A nanobody against an Amycolatopsis helix-turn-helix transcriptional regulator

The binder covers a mostly helical surface, with adjoining loops, on a helix-turn-helix transcriptional regulator from Amycolatopsis. All structures and outcomes here are computed, and no experiment backs them.

Target sequence: MLRYIDEDRTGAARMNDEEARPFRALGDPVRWVVLRHLAAAPGEVGASELADVVTVGQPTLSYHLAVLREAGLIERRKEGRQHFHRIRPEAVAELAEFLEAGLLKGPTVDEQTTA

Starting nanobody: EVQLVESGGGLVQAGDSLRLSCTASGRTLSGLLVAWFRQAPGKEREFVSVIFVDDGVTDYADSVRGRFSISADSAKNTVYLQMNSLKPEDTAVYYCAVVSPSYGLPYTSVGAVLHWGQGTQVTVSS

In silico complex, binder last:
């Protein structure tokens, strides 16, 4: 898999820490429920509604929202002490594209990158 | 990897106040959920308090609610536990911890702990 060019056969053949972060963020059932709820919502969702959906303590919800936000999967708008969240569909699409290019289509670079 | 160092423990009298500090090295506490647990002699570790460092959202065990206050200073990479109106039953080793809770594994469970500090002894004499 590694190669002399930059240890990467395609743009998706290797994954650095920044590229891995969104995938790590998806790997939690609380965060998945949050994302599903945000994806289904017609607009922004307040923190109190999310707390009812996931039924975890408020500090736990705040932690998981921060993980999602730092991974670039959601964005937050503050209004006074209230926080509103929405999914970033373009970020999710980017992950799907990364998986497709790297795993489903496979390397298309010929022998020079197949070490 | 994060290393947590607690300080500020000691011997005090009932009714006194004491402030514990938990300073992290190797990683910023920003983005982390930080808790205090305590272990009295012959007992299991029990949850005391938790804070999400970034927004200051907190929770407390019922036994300490109203008496203890957790706070964070991100610039100093430190979490504090202010303990007021101390009682002999508060005598314990106090541990700072980074927790990662999820369904069925709440921050009140030792199972949610990713990293423990070494602990600091608090002794409250009557």
């Amino acid at each position: 898999m590694l190669r002399y060019i930059d240890e990467d056969r395609t743009g998706a053949a290797r994954m650095n820490d920044e590229e891995a972060r969104p995938f790590r963020a998806l790997g939690d059932p609380v965060r998945w429920v949050v994302l599903r709820h945000l994806a289904a919502a017609p607009g922004e969702v307040g923190a109190s509604e999310l707390a009812d959906v996931v039924t975890v303590g408020q500090p736990t919800l705040s932690y998981h929202l921060a993980v999602l936000r730092e991974a670039g999967l959601i964005e937050r708008r503050k209004e006074g002490r209230q926080h509103f969240h929405r999914i970033r569909p373009e970020a999710v699409a980017e992950l799907a594209e990364f998986l497709e290019a790297g795993l489903l289509k496979g390397p298309t670079v010929d022998e020079q990158t197949t070490a | 990897e994060v290393q947590l160092v607690e300080s500020g423990g000691g011997l005090v009298q009932a009714g006194d106040s004491l402030r514990l500090s938990c300073t992290a090295s190797g990683r910023t506490l920003s983005g982390l959920l930080v808790a205090w647990f305590r272990q009295a002699p012959g007992k299991e570790r029990e949850f005391v308090s938790v804070i999400f460092v970034d927004d200051g959202v907190t929770d407390y065990a019922d036994s300490v609610r109203g008496r203890f206050s957790i706070s964070a200073d991100s610039a100093k990479n430190t979490v504090y536990l202010q303990m007021n109106s101390l009682k002999p039953e508060d005598t314990a080793v106090y541990y700072c911890a980074v927790v990662s809770p999820s369904y069925g594994l709440p921050y009140t469970s030792v199972g949610a702990v990713l990293h423990w500090g070494q602990g600091t002894q608090v002794t409250v004499s009557s």

Residues are numbered sequentially along each chain, not by an antibody scheme. Every swap is made in the nanobody and compared with the baseline, the best design so far.

1. What happens when leucine 33, in CDR1, is changed to arginine? Predicted affinity falls sharply. Leu33 rests against the target's Pro59 and Tyr63, whereas the variant finds no reliable placement. A long, charged side chain probably fits poorly against these rings.

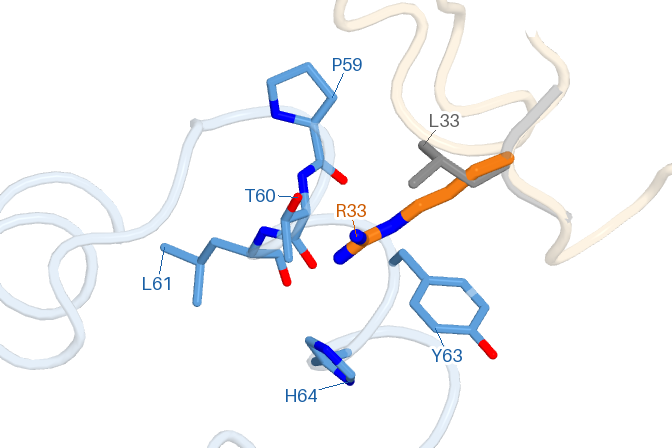
Leucine 33 to arginine, laid onto the baseline pose, with the old side chain gray, the new one orange and the target's Pro59, Thr60 and Tyr63 blue. Throughout, dashed lines are the polar contacts of just the one model drawn; only those that persist from model to model count as bonds in the text.

2. How does the design respond to valine 57 to leucine with tyrosine 107 to glutamine? Predicted affinity falls far. Val57 in CDR2 meets the target's Gln58 and Pro59, and Tyr107 in CDR3 meets its Pro59 and Thr60. The variant has no dependable pose. Both swaps alter the cover over that proline, so either could be responsible.

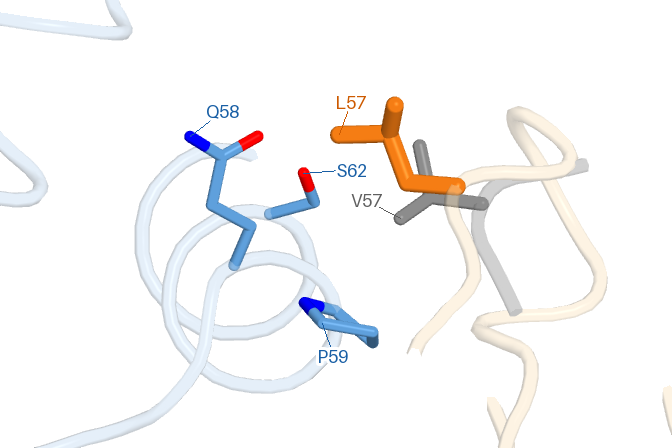
Valine 57 to leucine near the target's Gln58, Pro59 and Ser62.

3. What follows from aspartate 55 to arginine, in CDR2? There is a steep fall in predicted affinity. Asp55 hydrogen-bonds to the target's Ser62, but with arginine the complex is no longer modelled with confidence. A short side chain that accepts hydrogen bonds seems to suit this hydroxyl.

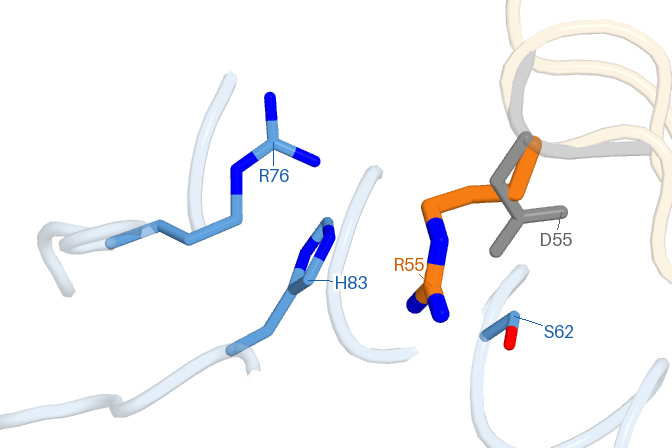
Aspartate 55 to arginine near the target's Ser62, Arg76 and His83.

4. What does leucine 105 to glycine do in CDR3? Predicted affinity rises, and the variant becomes the baseline. Neither residue touches the target steadily. Elsewhere, Leu33 gains contact with the target's Thr60 and Val57 with its Ser62, although Asp54 also approaches its like-charged Glu70. Glycine may let the loop settle differently.

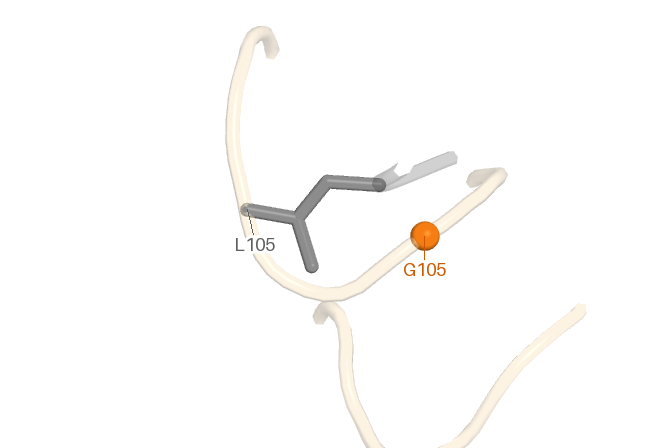
Leucine 105 to glycine, with no target residue close enough to draw.

5. What about leucine 33 to phenylalanine together with tyrosine 107 to arginine? Predicted affinity falls heavily. In the baseline, Leu33 touches the target's Pro59, Thr60 and Tyr63, and Tyr107 lies against its Gly57 and Pro59. No trustworthy pose remains. Bulk at 33 or charge at 107 could disturb this packing.

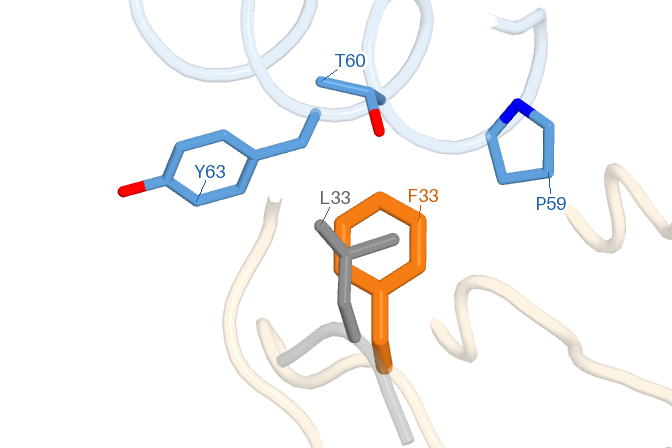
Leucine 33 to phenylalanine near the target's Pro59, Thr60 and Tyr63.

6. How do threonine 58 to alanine and serine 102 to tyrosine fare together? Predicted affinity rises, and both enter the baseline. Position 58 in CDR2 only grazes the target's Pro59, before and after. In CDR3, Ser102 hydrogen-bonds to the target's Asp28, whereas Tyr102 lies against its Asp28, Tyr63 and His64 and hydrogen-bonds to its Arg31 and Tyr63. These contacts suggest a benefit from tyrosine, but the trial cannot separate the swaps.

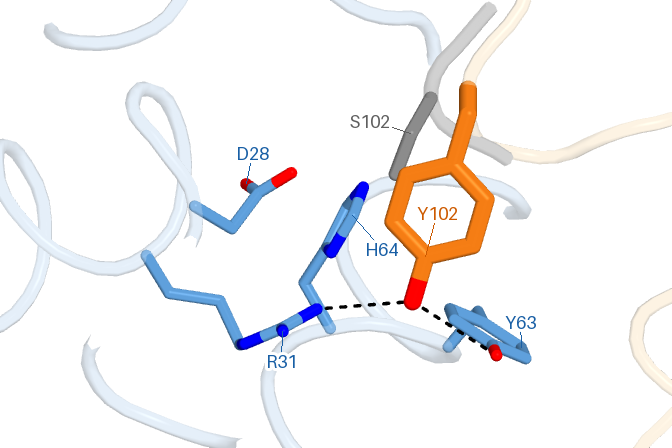
Serine 102 to tyrosine among the target's Asp28, Arg31, Tyr63 and His64.

7. What comes of leucine 33 to arginine with phenylalanine 52 to tyrosine? Predicted affinity falls a long way. Leu33 contacts the target's Pro59 and Thr60, and Phe52 in CDR2 spans its Pro59, Ser62, Tyr63 and Ala66. The variant cannot be placed reliably. Arg33 alone did the same in trial 1, so this says little about Tyr52.

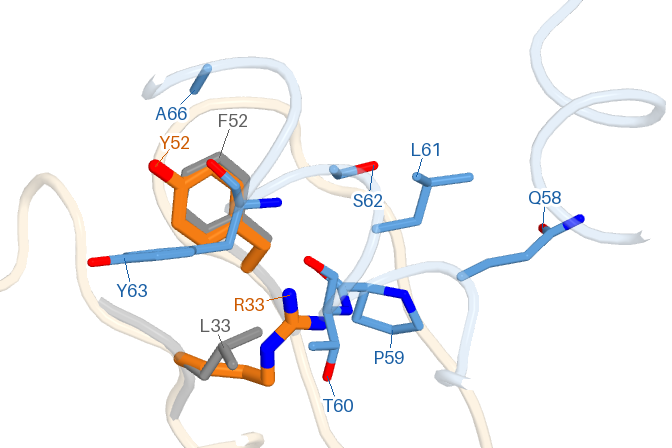
Leucine 33 to arginine and phenylalanine 52 to tyrosine, laid onto the baseline pose near the target's Pro59, Ser62, Tyr63 and Ala66.

8. What is the effect of tyrosine 102 to tryptophan? A large fall in predicted affinity follows. Tryptophan only brushes the target's Asp28, Arg31, Tyr63 and His64, and tyrosine's hydrogen bonds disappear. The site apparently favors tyrosine's shape and hydroxyl over aromatic bulk alone.

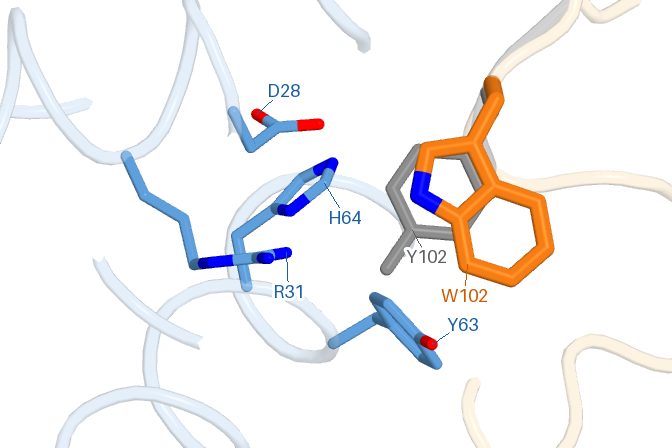
Tyrosine 102 to tryptophan beside the target's Asp28, Arg31, Tyr63 and His64.

9. Where do aspartate 55 to glycine and tyrosine 102 to glutamate lead? Predicted affinity falls steeply. Gly55 gives up the hydrogen bond to the target's Ser62. Glu102 trades tyrosine's contacts for a negative charge near the target's Asp28, which probably repels it. Leu33 also loses the target's Thr60. Both swaps may contribute.

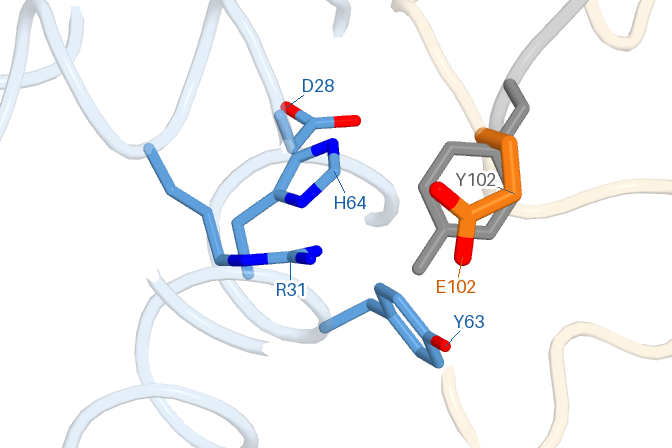
Tyrosine 102 to glutamate near the target's Asp28, Arg31, Tyr63 and His64.

10. How does tyrosine 102 to methionine turn out? Predicted affinity falls well below the baseline. Methionine still lies against the target's Asp28 and His64, but loses the packing with its Tyr63 and the hydrogen bonds to its Arg31 and Tyr63. Nonpolar contact alone seems insufficient at this polar site.

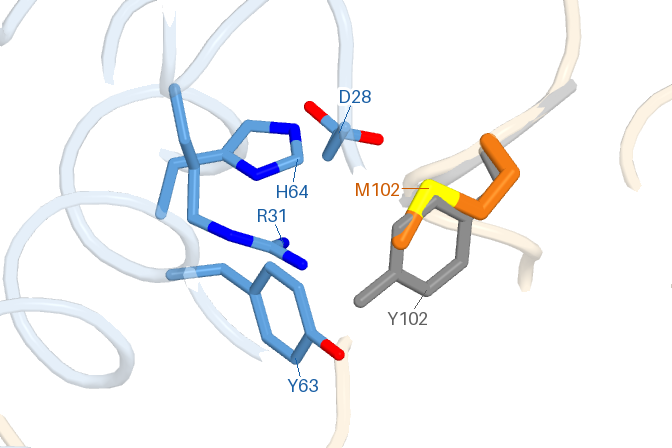
Tyrosine 102 to methionine near the target's Asp28, Arg31, Tyr63 and His64.

11. What does serine 100 to asparagine bring to CDR3? Predicted affinity rises, and Asn100 joins the baseline. Neither residue holds a lasting contact with the target, so the contacts do not explain the gain.

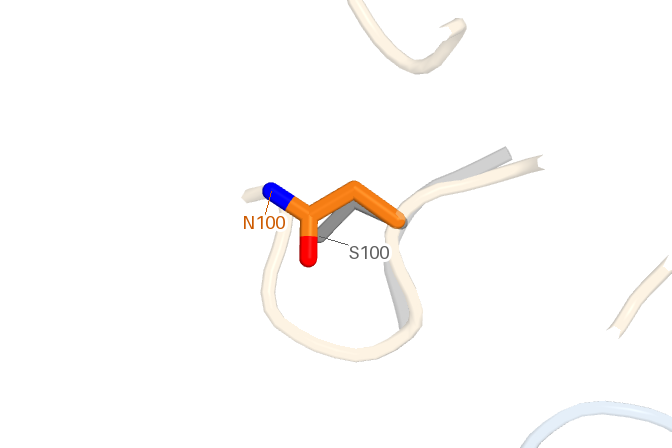
Serine 100 to asparagine, with no target residue close enough to draw.

12. What results from aspartate 54 to histidine plus aspartate 55 to tyrosine? Predicted affinity falls severely, and the pose becomes uncertain. Removing Asp54 might ease repulsion from the target's Glu70, but the pair also removes Asp55, the partner of the target's Ser62. That loss may matter, as in trial 3, though histidine's own effect is unknown.

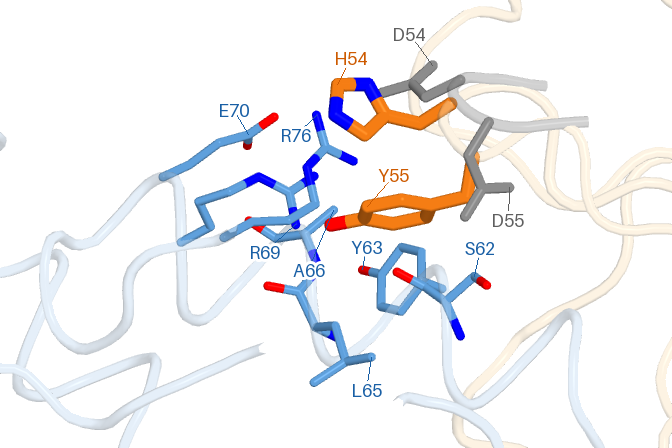
Aspartate 54 to histidine and aspartate 55 to tyrosine, laid onto the baseline pose near the target's Ser62, Arg69 and Glu70.

13. How does the interface take leucine 33 to tyrosine? The fall in predicted affinity is large. Leucine fits against the target's Pro59 and Thr60, while tyrosine leaves no convincing pose. Arginine, phenylalanine and tyrosine are all larger than leucine, which suggests limited room here.

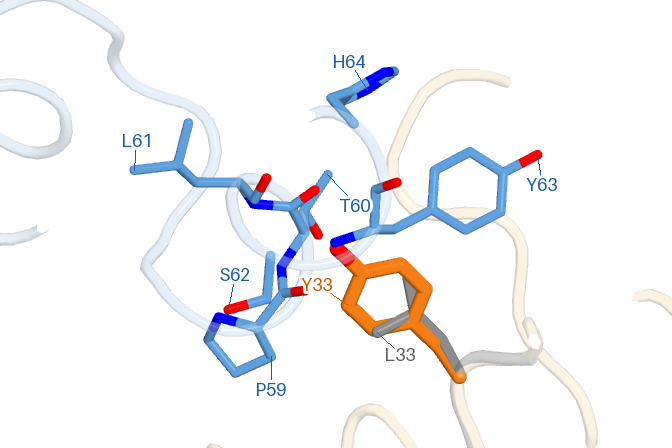
Leucine 33 to tyrosine, laid onto the baseline pose near the target's Pro59, Thr60 and Tyr63.

14. What happens with threonine 108 to serine, in CDR3? Predicted affinity holds about level, and the baseline keeps threonine. Neither residue engages the target consistently, so the lost methyl group seems to matter little.

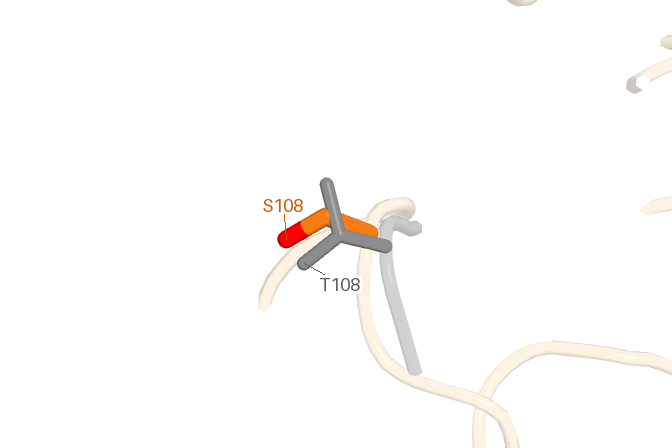
Threonine 108 to serine, with no target residue close enough to draw.

15. What follows from proline 106 to glycine, also in CDR3? Predicted affinity rises, and the swap is carried forward. Neither residue makes steady contact with the target. Replacing rigid proline may help the loop position neighboring Tyr107, but the contacts do not establish this.

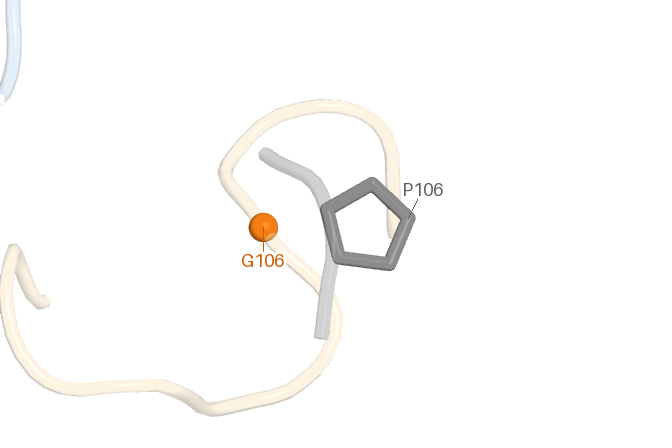
Proline 106 to glycine, with no target residue close enough to draw.

16. What do valine 50 to glutamate and phenylalanine 52 to methionine do in CDR2? Predicted affinity falls sharply. Both original residues touch the target's Pro59, with Phe52 also covering its Ser62, Tyr63 and Ala66. The variant has no credible placement. A charge beside the nonpolar proline, the loss of a flat ring, or both could be the cause.

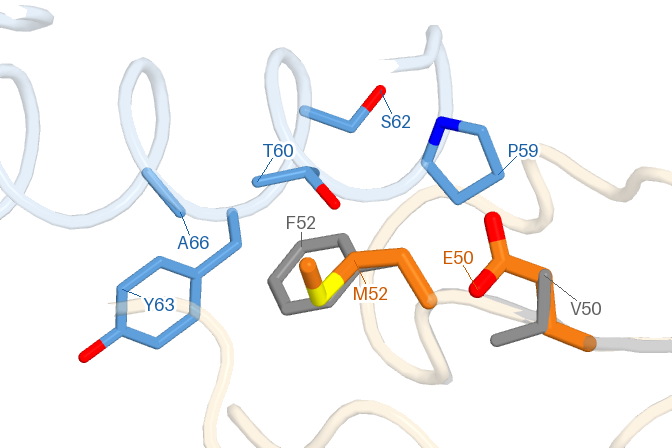
Valine 50 to glutamate and phenylalanine 52 to methionine, laid onto the baseline pose near the target's Pro59, Ser62, Tyr63 and Ala66.

17. How does the design fare with asparagine 100 to serine and tyrosine 102 to serine? Predicted affinity falls. Position 100 still lacks steady contact, and Ser102 merely grazes the target's Asp28, without tyrosine's packing or hydrogen bonds. Leu33 regains the target's Tyr63, apparently without making up the loss. Both reversions may share in the decline.

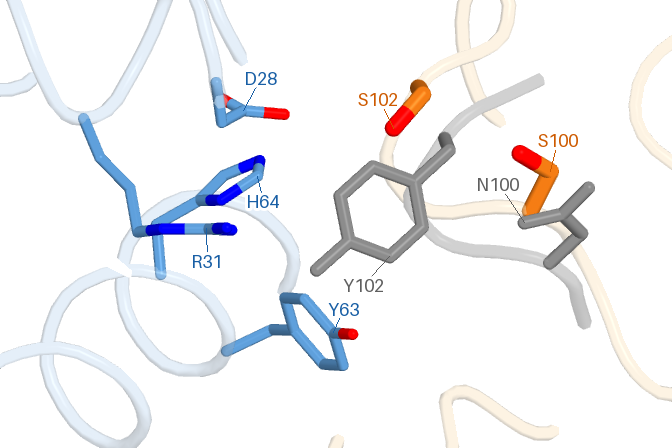
Asparagine 100 to serine and tyrosine 102 to serine, with the target's Asp28, Arg31, Tyr63 and His64.

18. What comes of phenylalanine 52 to glutamine? Predicted affinity falls far. Glutamine keeps contact with the target's Ser62 and Tyr63 but loses its Pro59 and Ala66. The pose shifts, and Tyr102 loses its hydrogen bond to the target's Tyr63. The phenyl ring probably helps seat the whole nanobody.

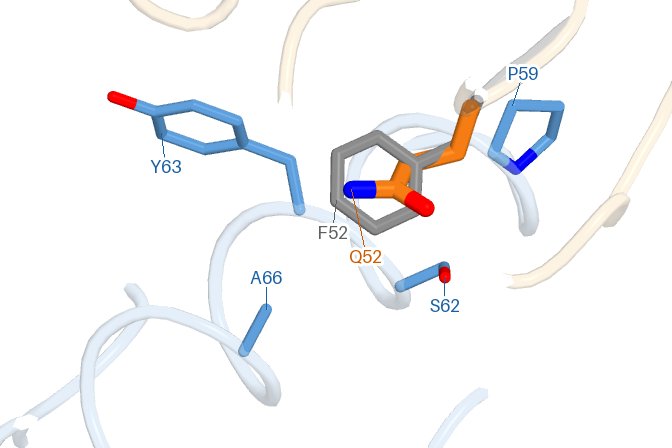
Phenylalanine 52 to glutamine near the target's Pro59, Ser62, Tyr63 and Ala66.

The best design comes from trial 15 and carries Ala58, Asn100, Tyr102, Gly105 and Gly106. Its interface is modelled with confidence, and its predicted affinity is far above that of the start.

Final nanobody: EVQLVESGGGLVQAGDSLRLSCTASGRTLSGLLVAWFRQAPGKEREFVSVIFVDDGVADYADSVRGRFSISADSAKNTVYLQMNSLKPEDTAVYYCAVVNPYYGGGYTSVGAVLHWGQGTQVTVSS

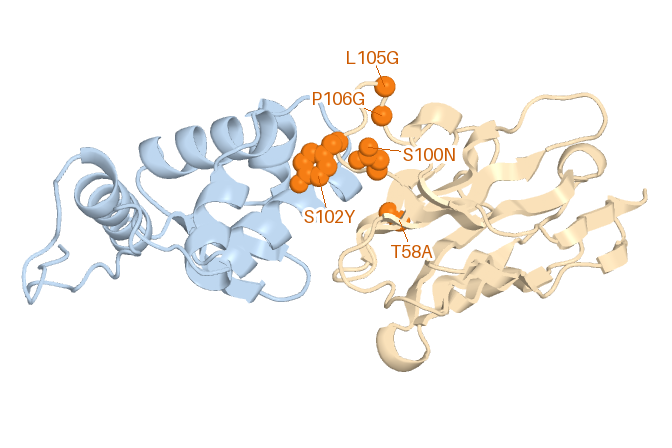
The final complex, with the target pale blue, the binder pale orange and side chains that differ from the start as orange spheres.

The predictions favor close, largely nonpolar cover over the target's Pro59, supplied by the nanobody's Leu33, Val50, Phe52, Val57 and Tyr107, with Asp59 alongside. Position 33 appears to need a modest aliphatic side chain, and position 52 a nonpolar ring that reaches the target's Ala66. Pro101 adds contact with the target's Tyr63.

For the polar partners, the predictions favor Asp55 beside the target's Ser62, and Tyr102, whose ring and hydrogen bonding together engage the target's Asp28, Arg31, Tyr63 and His64. Away from direct contact, they favor asparagine at 100 and glycine at 105 and 106. They argue against extra bulk or charge at 33, glutamine at 52, arginine at 55, and any of the tested replacements for Tyr102.